User: The target is a DUF4873 domain-containing protein from Nocardia: MTDYDYVGPATVTVGGRDIAVELVLRGHFQGIDGIYRWYGRIRPNPELATAVGDRAEGTVETSFGTAAAVFGDLDFWDRYRVSGRSTPPFFVPKCLADLDDPATTG

The starting antibody Fv, numbered sequentially along each chain: VH: EVQLVQSGAEVKKPGESLKISCRGSGYIFTFYHMGWVRQMPGKGLEWMGIIHPRSSQVRYSPSFQGQVTISADKSINTAYLQWSSLKASDTAMYYCARDELTGEELYVYDDYWGQGTLVTVSS VL: DIQMTQSPSSLSASVGDRVTITCRASQSVGLSFNWYQQKPGKTPKLLIYAASSLQSGVPSRFSGSGSGTDFTLTISSLQPEDFATYYCQQSLIDKPWSFGQGTKVEIK

In silico complex, binder last:
Amino acid sequence: MTDYDYVGPATVTVGGRDIAVELVLRGHFQGIDGIYRWYGRIRPNPELATAVGDRAEGTVETSFGTAAAVFGDLDFWDRYRVSGRSTPPFFVPKCLADLDDPATTG
Amino acid sequence: EVQLVQSGAEVKKPGESLKISCRGSGYIFTFYHMGWVRQMPGKGLEWMGIIHPRSSQVRYSPSFQGQVTISADKSINTAYLQWSSLKASDTAMYYCARDELTGEELYVYDDYWGQGTLVTVSS
Amino acid sequence: DIQMTQSPSSLSASVGDRVTITCRASQSVGLSFNWYQQKPGKTPKLLIYAASSLQSGVPSRFSGSGSGTDFTLTISSLQPEDFATYYCQQSLIDKPWSFGQGTKVEIK
């Protein structure tokens, strides 16, 4: 699991608090429902842990945009899982809507 | 200064139990994972497993799952490697190693190592 | 599980020689890859982490390169104190970790 769609800084907003974090994100279209789903892990961050606890909802902002997100499920490496659907906070080539357009590859 | 100090050499007989230790100092013990590495006489390094000291969760190499127990006591900054019944094939040098994390992709590496504990199992 | 294969198993070289050791992973490990040095009778020591990052205090004659499956450790000018066995390691956070079998470097 070494190929990510985004790696770098982000601002997480939870409970009205803006917290600078480092994270990795990736996503895919879910074939069954056609919804783009994205997810990742946030590097260990004590301030984030205070704000999130077990689970919280908020936003993730990168230089590419802002998206609604769910935070929870700390892993073995003390990283929160972050996830969302539809428009992610990173660049995604258009794909299903552009199947007839060969210029969308790349 | 970060230090990992391991317990002394052990000479045991097959079937005996053993618990060896690795004490960390010079850093916040619960901020780092601790790994264990085996080196059989004249052989290379074998990763055995890693513990998250704050939660006591352990991840084992498939080769060592069910063969050893890795544990920690965070109140005394100490990790442990334990056998319930030693075999002659357990004769080896055992190292603890602190795992550091870096980079946005979370690259992990063993930045500090203990001095090793020699375990000899013979009849 | 991911097999790590080093080449050569041993080598002999003169002081000042350029030495190259390779390590191949059985599947991609990205940059989750480290090099360690173990001198005879001593504890292993980290040389290179994240494929190419030099650990603090390691001489600049050591360098690492590669990504994915093929990795190289280079010693640009071998010194007498570089007599040791060198180990590669993959450390993917979602897989069991593994070391290569080691490469023994002998100084002529």
């Amino acid at each position: 699991m070494t190929d990510y769609d985004y790696v770098g800084p982000a601002t997480v907003t939870v409970g009205g608090r803006d917290i600078a974090v480092e994270l990795v994100l990736r996503g895919h279209f879910q074939g069954i429902d056609g919804i783009y789903r994205w997810y990742g892990r946030i590097r260990p961050n004590p301030e984030l842990a205070t704000a999130v606890g077990d689970r919280a909802e908020g936003t993730v902002e990168t230089s590419f945009g802002t998206a609604a997100a769910v935070f929870g499920d700390l892993d073995f490496w003390d990283r929160y899982r972050v996830s969302g659907r539809s428009t992610p906070p990173f660049f995604v080539p258009k794909c299903l809507a552009d199947l007839d357009d060969p210029a969308t590859t790349g | 200064e970060v230090q990992l100090v391991q317990s002394g050499a052990e000479v045991k007989k097959p079937g005996e139990s053993l618990k060896i230790s690795c004490r960390g100092s010079g850093y916040i013990f619960t901020f780092y994972h601790m790994g264990w590495v085996r080196q059989m006489p004249g052989k290379g390094l074998e990763w055995m497993g890693i513990i998250h000291p704050r939660s006591s969760q352990v991840r084992y190499s498939p080769s060592f799952q069910g063969q050893v127990t890795i544990s920690a006591d965070k109140s005394i900054n100490t990790a442990y490697l334990q056998w319930s019944s030693l075999k002659a094939s357990d004769t080896a040098m055992y190292y603890c190693a602190r795992d550091e994390l870096t980079g946005e992709e979370l690259y992990v590496y063993d930045d500090y190592w203990g001095q090793g504990t020699l375990v000899t199992v013979s009849s | 599980d991911i097999q790590m294969t080093q080449s050569p198993s041993s080598l002999s070289a003169s002081v000042g020689d350029r030495v190259t050791i390779t390590c191949r992973a059985s599947q991609s490990v990205g940059l989750s890859f480290n090099w360690y040095q173990q001198k005879p009778g001593k504890t292993p020591k980290l040389l290179i982490y994240a494929a190419s990052s030099l650990q603090s205090g390691v001489p600049s004659r050591f360098s690492g390169s590669g990504s994915g499956t093929d990795f190289t450790l280079t010693i640009s000018s071998l010194q007498p104190e570089d007599f040791a066995t060198y180990y590669c390691q993959q450390s993917l956070i979602d897989k069991p970790w593994s070391f290569g079998q080691g490469t023994k470097v002998e100084i002529k």

Every structure and outcome here is computed, and none is measured.

Describe the change in predicted affinity from heavy-chain L101E+E104Y+E105I.

Expert: Predicted affinity rises, making this the template. Heavy-chain E104 sat near the like-charged target E22; tyrosine removes that likely repulsion and spreads from target V7 across G8, P9 and E22. Heavy-chain 101 trades contact with target W77 for a hydrogen bond from its own backbone to target R43, while 105 stays against target Y4. No single swap can be credited.

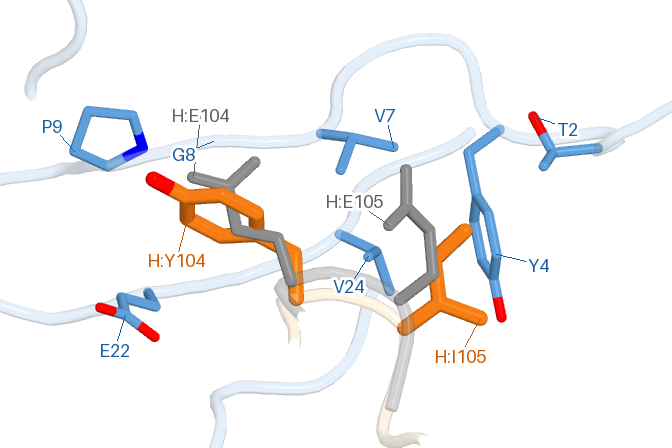
Heavy-chain E104Y+E105I near target Y4, V7 and E22, with old side chains gray, new ones orange and target residues blue. Only one of the repeated predictions is pictured each time, with dashes for its possible hydrogen bonds; the text follows the consensus of the predictions, so the two can differ.

User: True or false: heavy-chain I50L+I105V+L106I is predicted to bind less tightly than the template.

Expert: True, so the template stays. Heavy-chain 50 still meets target F76 and W77, and 105 still meets target Y4. Heavy-chain 106 keeps target R79 but loses W77, perhaps because isoleucine branches closer to the backbone than leucine.

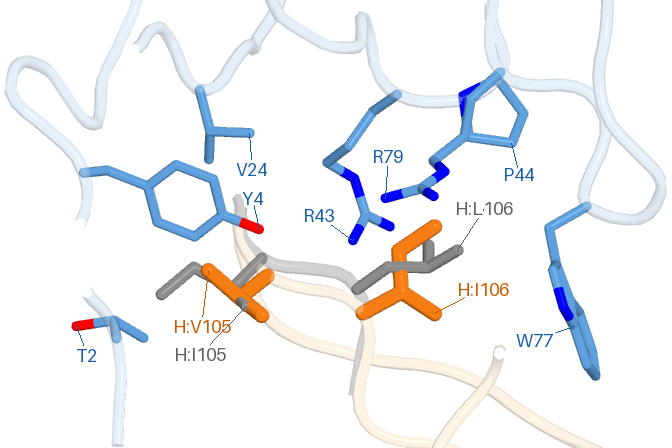
Heavy-chain L106I+I105V near target Y4, W77 and R79.

User: How would predicted binding shift with heavy-chain H33G+R59G and light-chain W97R?

Expert: It would likely weaken sharply, with no reliable pose. In the template, these residues surround target F76 and W77, and heavy-chain H33 hydrogen-bonds to F76's backbone. The glycines probably strip that enclosure, while arginine brings charge where an aromatic ring sat.

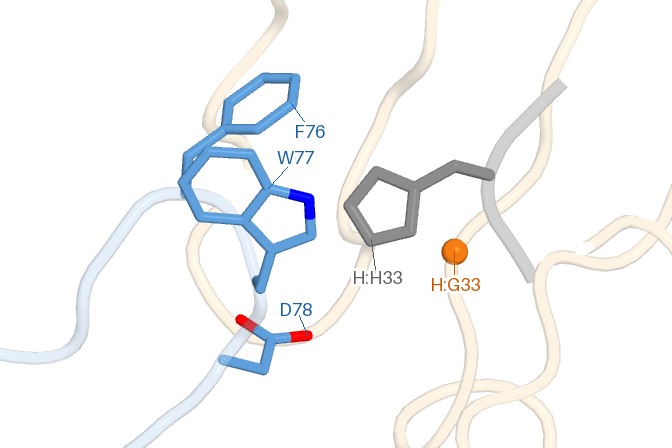
Heavy-chain H33G near target F76, W77 and D78.

User: Is heavy-chain I51Y+E101Y+L106A a predicted upgrade or downgrade?

Expert: A large downgrade, with no dependable placement. Heavy-chain I51 only grazes target F76, E101's backbone bonds to target R43, and L106 rests against target W77 and R79. Alanine may leave a gap, or the tyrosines may crowd their loops.

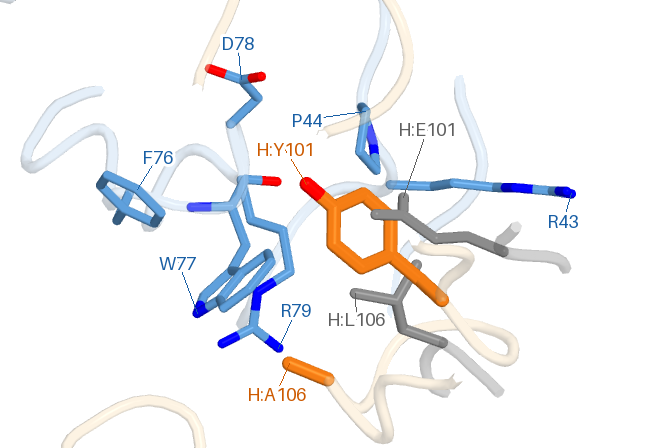
Heavy-chain E101Y+L106A near target R43, W77 and R79.

User: Describe the change in predicted affinity from heavy-chain G103E and light-chain I93F.

Expert: Predicted affinity falls steeply, and the pose becomes uncertain. Heavy-chain G103 bonds through its backbone to target R43, possibly in a conformation that needs glycine. Light-chain I93 both touches and backbone-bonds to target W77, where phenylalanine may be too bulky.

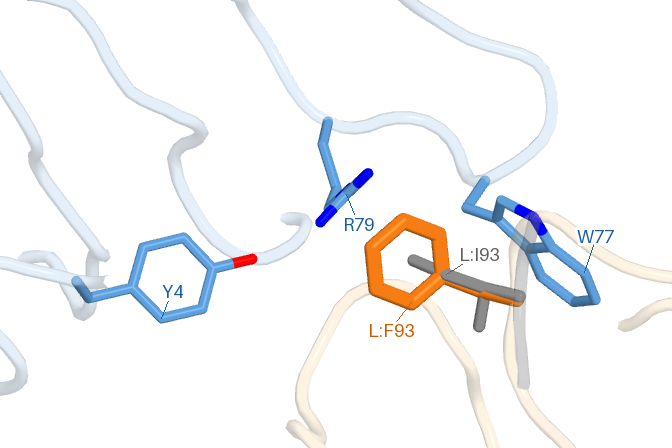
Light-chain I93F laid onto the template's pose, near target Y4, W77 and R79.

User: True or false: heavy-chain V58T+G103L with light-chain I93P is predicted to bind less tightly than the template.

Expert: True, far less tightly, with no trustworthy pose. Heavy-chain V58 only skims target F76, so the likelier causes are losing that glycine again, or proline disturbing the light-chain backbone that bonds to target W77.

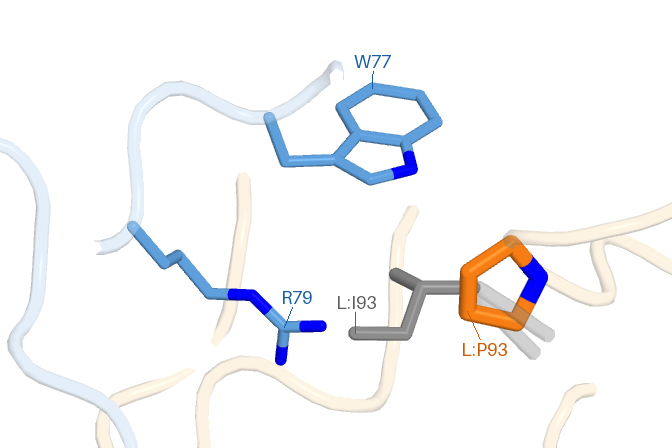
Light-chain I93P near target W77 and R79.

User: How would predicted binding shift with heavy-chain H52N+Q57E?

Expert: It would probably strengthen, and both swaps join the template. Like the histidine, heavy-chain N52 touches target F76 and hydrogen-bonds to D78. It lies less closely against D78 but adds a bond to F76's backbone, plausibly because its amide can serve both partners. Heavy-chain 57 remains against target F76.

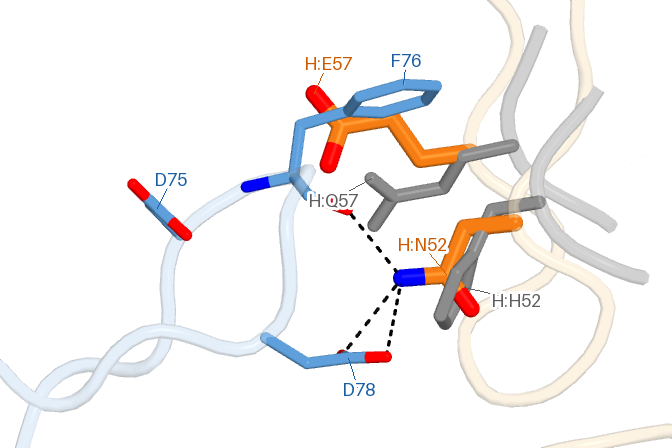
Heavy-chain H52N+Q57E near target D75, F76 and D78.

User: Is heavy-chain F31R+I50V+N52S a predicted upgrade or downgrade?

Expert: A large downgrade, without a settled pose. Arginine replaces the ring lying on target P46, valine offers target F76 and W77 less surface, and serine may be too short for asparagine's hydrogen bonds.

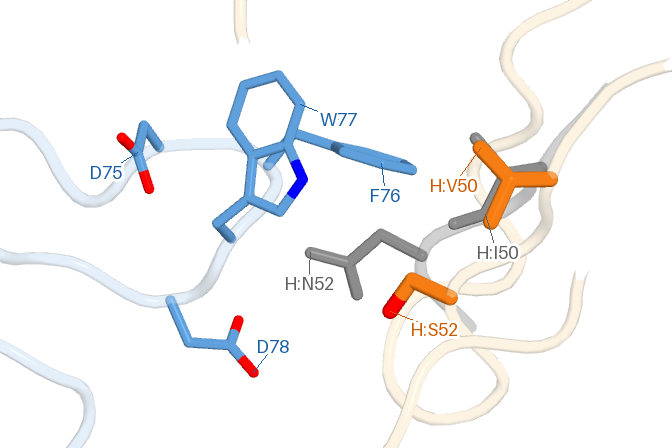
Heavy-chain N52S+I50V near target F76, W77 and D78.

User: Describe the change in predicted affinity from heavy-chain I50Y+E57L+L106W.

Expert: Predicted affinity plunges, and no convincing complex emerges. Heavy-chain I50 and E57 border target F76, while I50 and L106 meet target W77. Large rings may overfill spaces that suit aliphatic side chains.

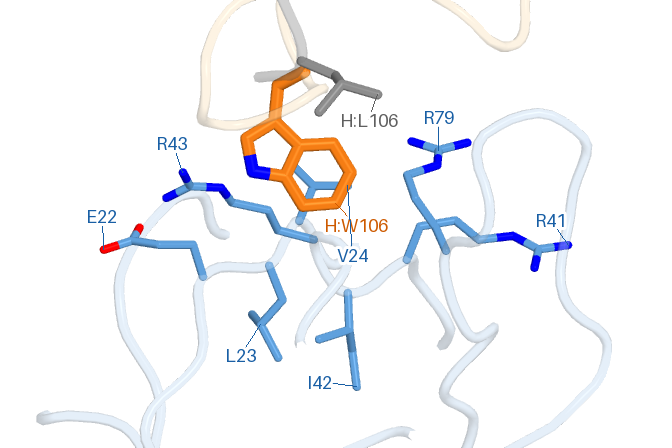
Heavy-chain L106W near target V24, R43 and R79.

User: True or false: heavy-chain I51Y+R59K with light-chain I93F is predicted to bind less tightly than the template.

Expert: True, by a wide margin, and the pose is unresolved. Lysine keeps heavy-chain R59's charge but lacks the flat group that may suit target F76. Heavy-chain I51Y and light-chain I93F have each accompanied a steep drop before, though neither appears alone.

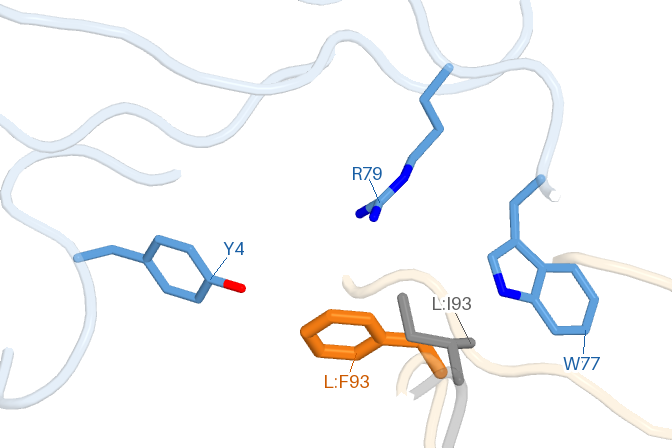
Light-chain I93F overlaid on the template's pose, near target Y4, W77 and R79.

User: How would predicted binding shift with heavy-chain E57G+V58T and light-chain I93L?

Expert: It would probably not shift, so the template stands. Heavy-chain 57 now only brushes target F76, as 58 still does, while heavy-chain L106 gains contact with target R43. Light-chain L93 keeps both interactions with target W77, suggesting leucine fits there.

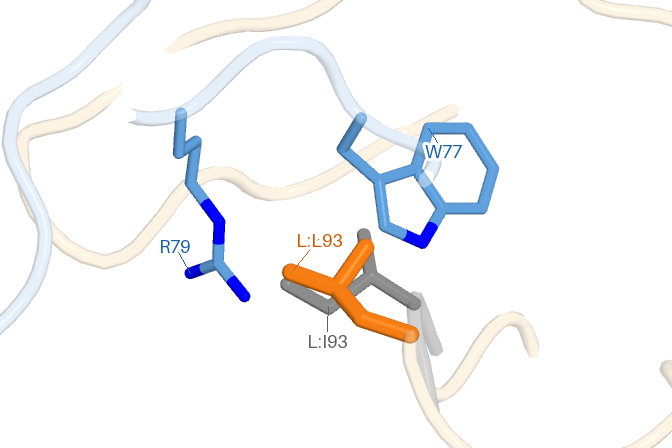
Light-chain I93L near target W77 and R79.

User: Is heavy-chain E100D+T102A with light-chain I93L a predicted upgrade or downgrade?

Expert: An upgrade, and all three are carried forward. The contacts don't explain it: heavy-chain 100 still has no lasting target contact, 102 still grazes target R43, and light-chain 93 holds target W77 as before.

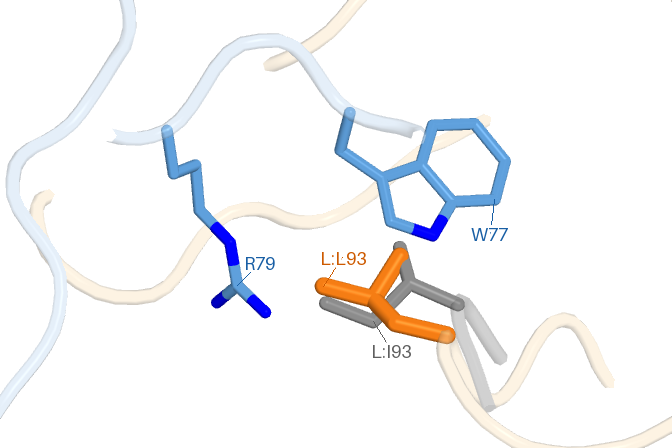
Light-chain I93L beside target W77 and R79.

User: Describe the change in predicted affinity from heavy-chain F31Y+D99V and light-chain K95L.

Expert: Predicted affinity rises, giving a new template. Heavy-chain Y31 keeps a ring on target P46, heavy-chain 99 begins to brush target W77, and light-chain 95 still makes no persistent contact. Removing two charges near an aromatic patch may help.

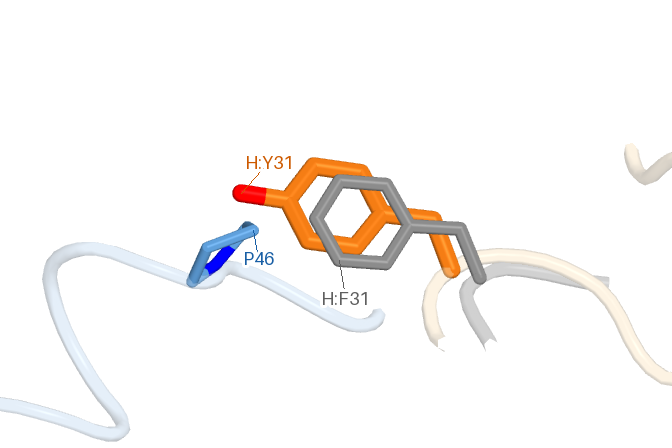
Heavy-chain F31Y near target P46.

User: True or false: heavy-chain V108P with light-chain L92T is predicted to bind less tightly than the template.

Expert: False; it is predicted to bind more tightly and becomes the template. Heavy-chain 108 stays against target W77, and light-chain 92 stays off the target. However, light-chain L95 now reaches target F76 and W77, suggesting that the loops settle differently.

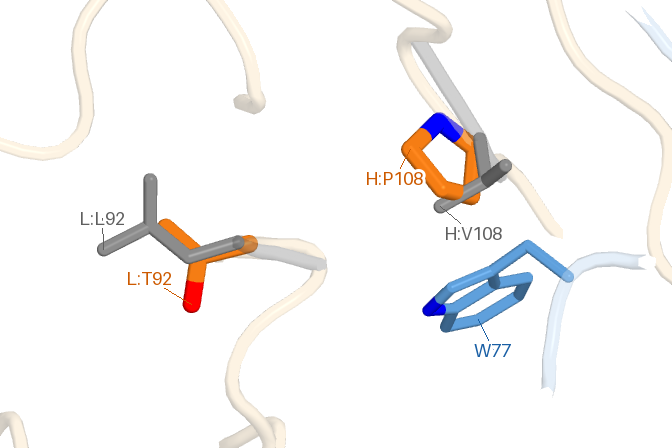
Heavy-chain V108P and light-chain L92T, with target W77.

User: How would predicted binding shift with heavy-chain R54N+L106R?

Expert: It would likely weaken, so neither swap is kept. Heavy-chain 54 loses its salt bridge to target D78. Heavy-chain R106 touches target W77 and bonds to its backbone, but gives up leucine's contacts with target R43, P44 and R79, possibly repelled by those arginines. Heavy-chain P108 also loses target W77.

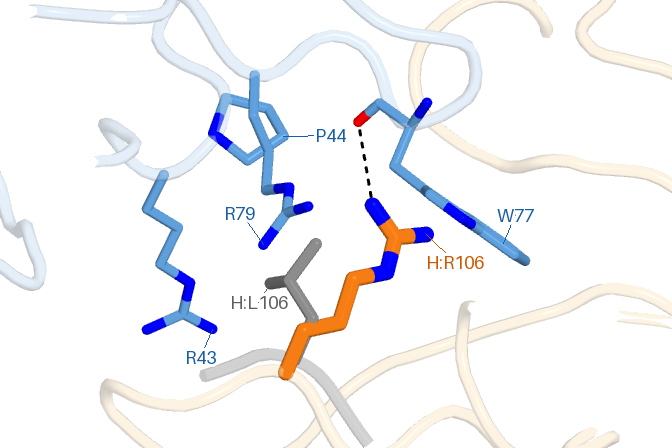
Heavy-chain L106R near target R43, P44, W77 and R79.

User: Is heavy-chain Y32H+P53S with light-chain L31E a predicted upgrade or downgrade?

Expert: Neither; it is a sideways move, and the template is unchanged. None of these positions makes sustained target contact before or after.

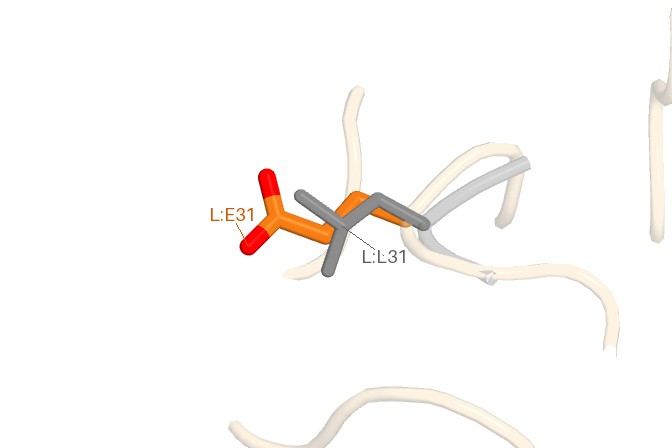
Light-chain L31E, with no target residue close enough to draw.

User: Which design comes out best, and what does this target want?

Expert: The round 14 template, with a confidently modelled interface and far stronger predicted binding than the start: VH: EVQLVQSGAEVKKPGESLKISCRGSGYIFTYYHMGWVRQMPGKGLEWMGIINPRSSEVRYSPSFQGQVTISADKSINTAYLQWSSLKASDTAMYYCARVDEAGYILYPYDDYWGQGTLVTVSS VL: DIQMTQSPSSLSASVGDRVTITCRASQSVGLSFNWYQQKPGKTPKLLIYAASSLQSGVPSRFSGSGSGTDFTLTISSLQPEDFATYYCQQSTLDLPWSFGQGTKVEIK

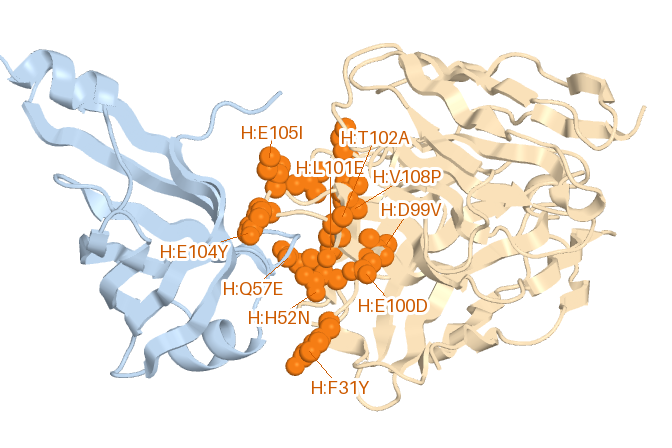
The final complex, target pale blue and binder pale orange, with side chains that differ from the start as orange spheres.

The predictions favor enclosing target F76 and W77 with heavy-chain H33, I50, R59 and P108 and light-chain L93, L95 and W97. Beside them, target D78 suits a hydrogen-bonding amide at heavy-chain 52 and a positive charge at 54.

In the third heavy-chain loop, they favor backbone bonds from E101 and G103 to target R43, tyrosine at 104 over target V7 to P9, isoleucine at 105 on target Y4, and leucine at 106 among target R43, P44, W77 and R79. Target P46 takes an aromatic ring at heavy-chain 31.

Because the swaps come in groups, the cautions are inferences: avoid an acidic side chain near target E22, replacing heavy-chain G103 or L106, bulky rings at heavy-chain 50 and 51, phenylalanine or proline at light-chain 93, and stripping the enclosure around target F76 and W77.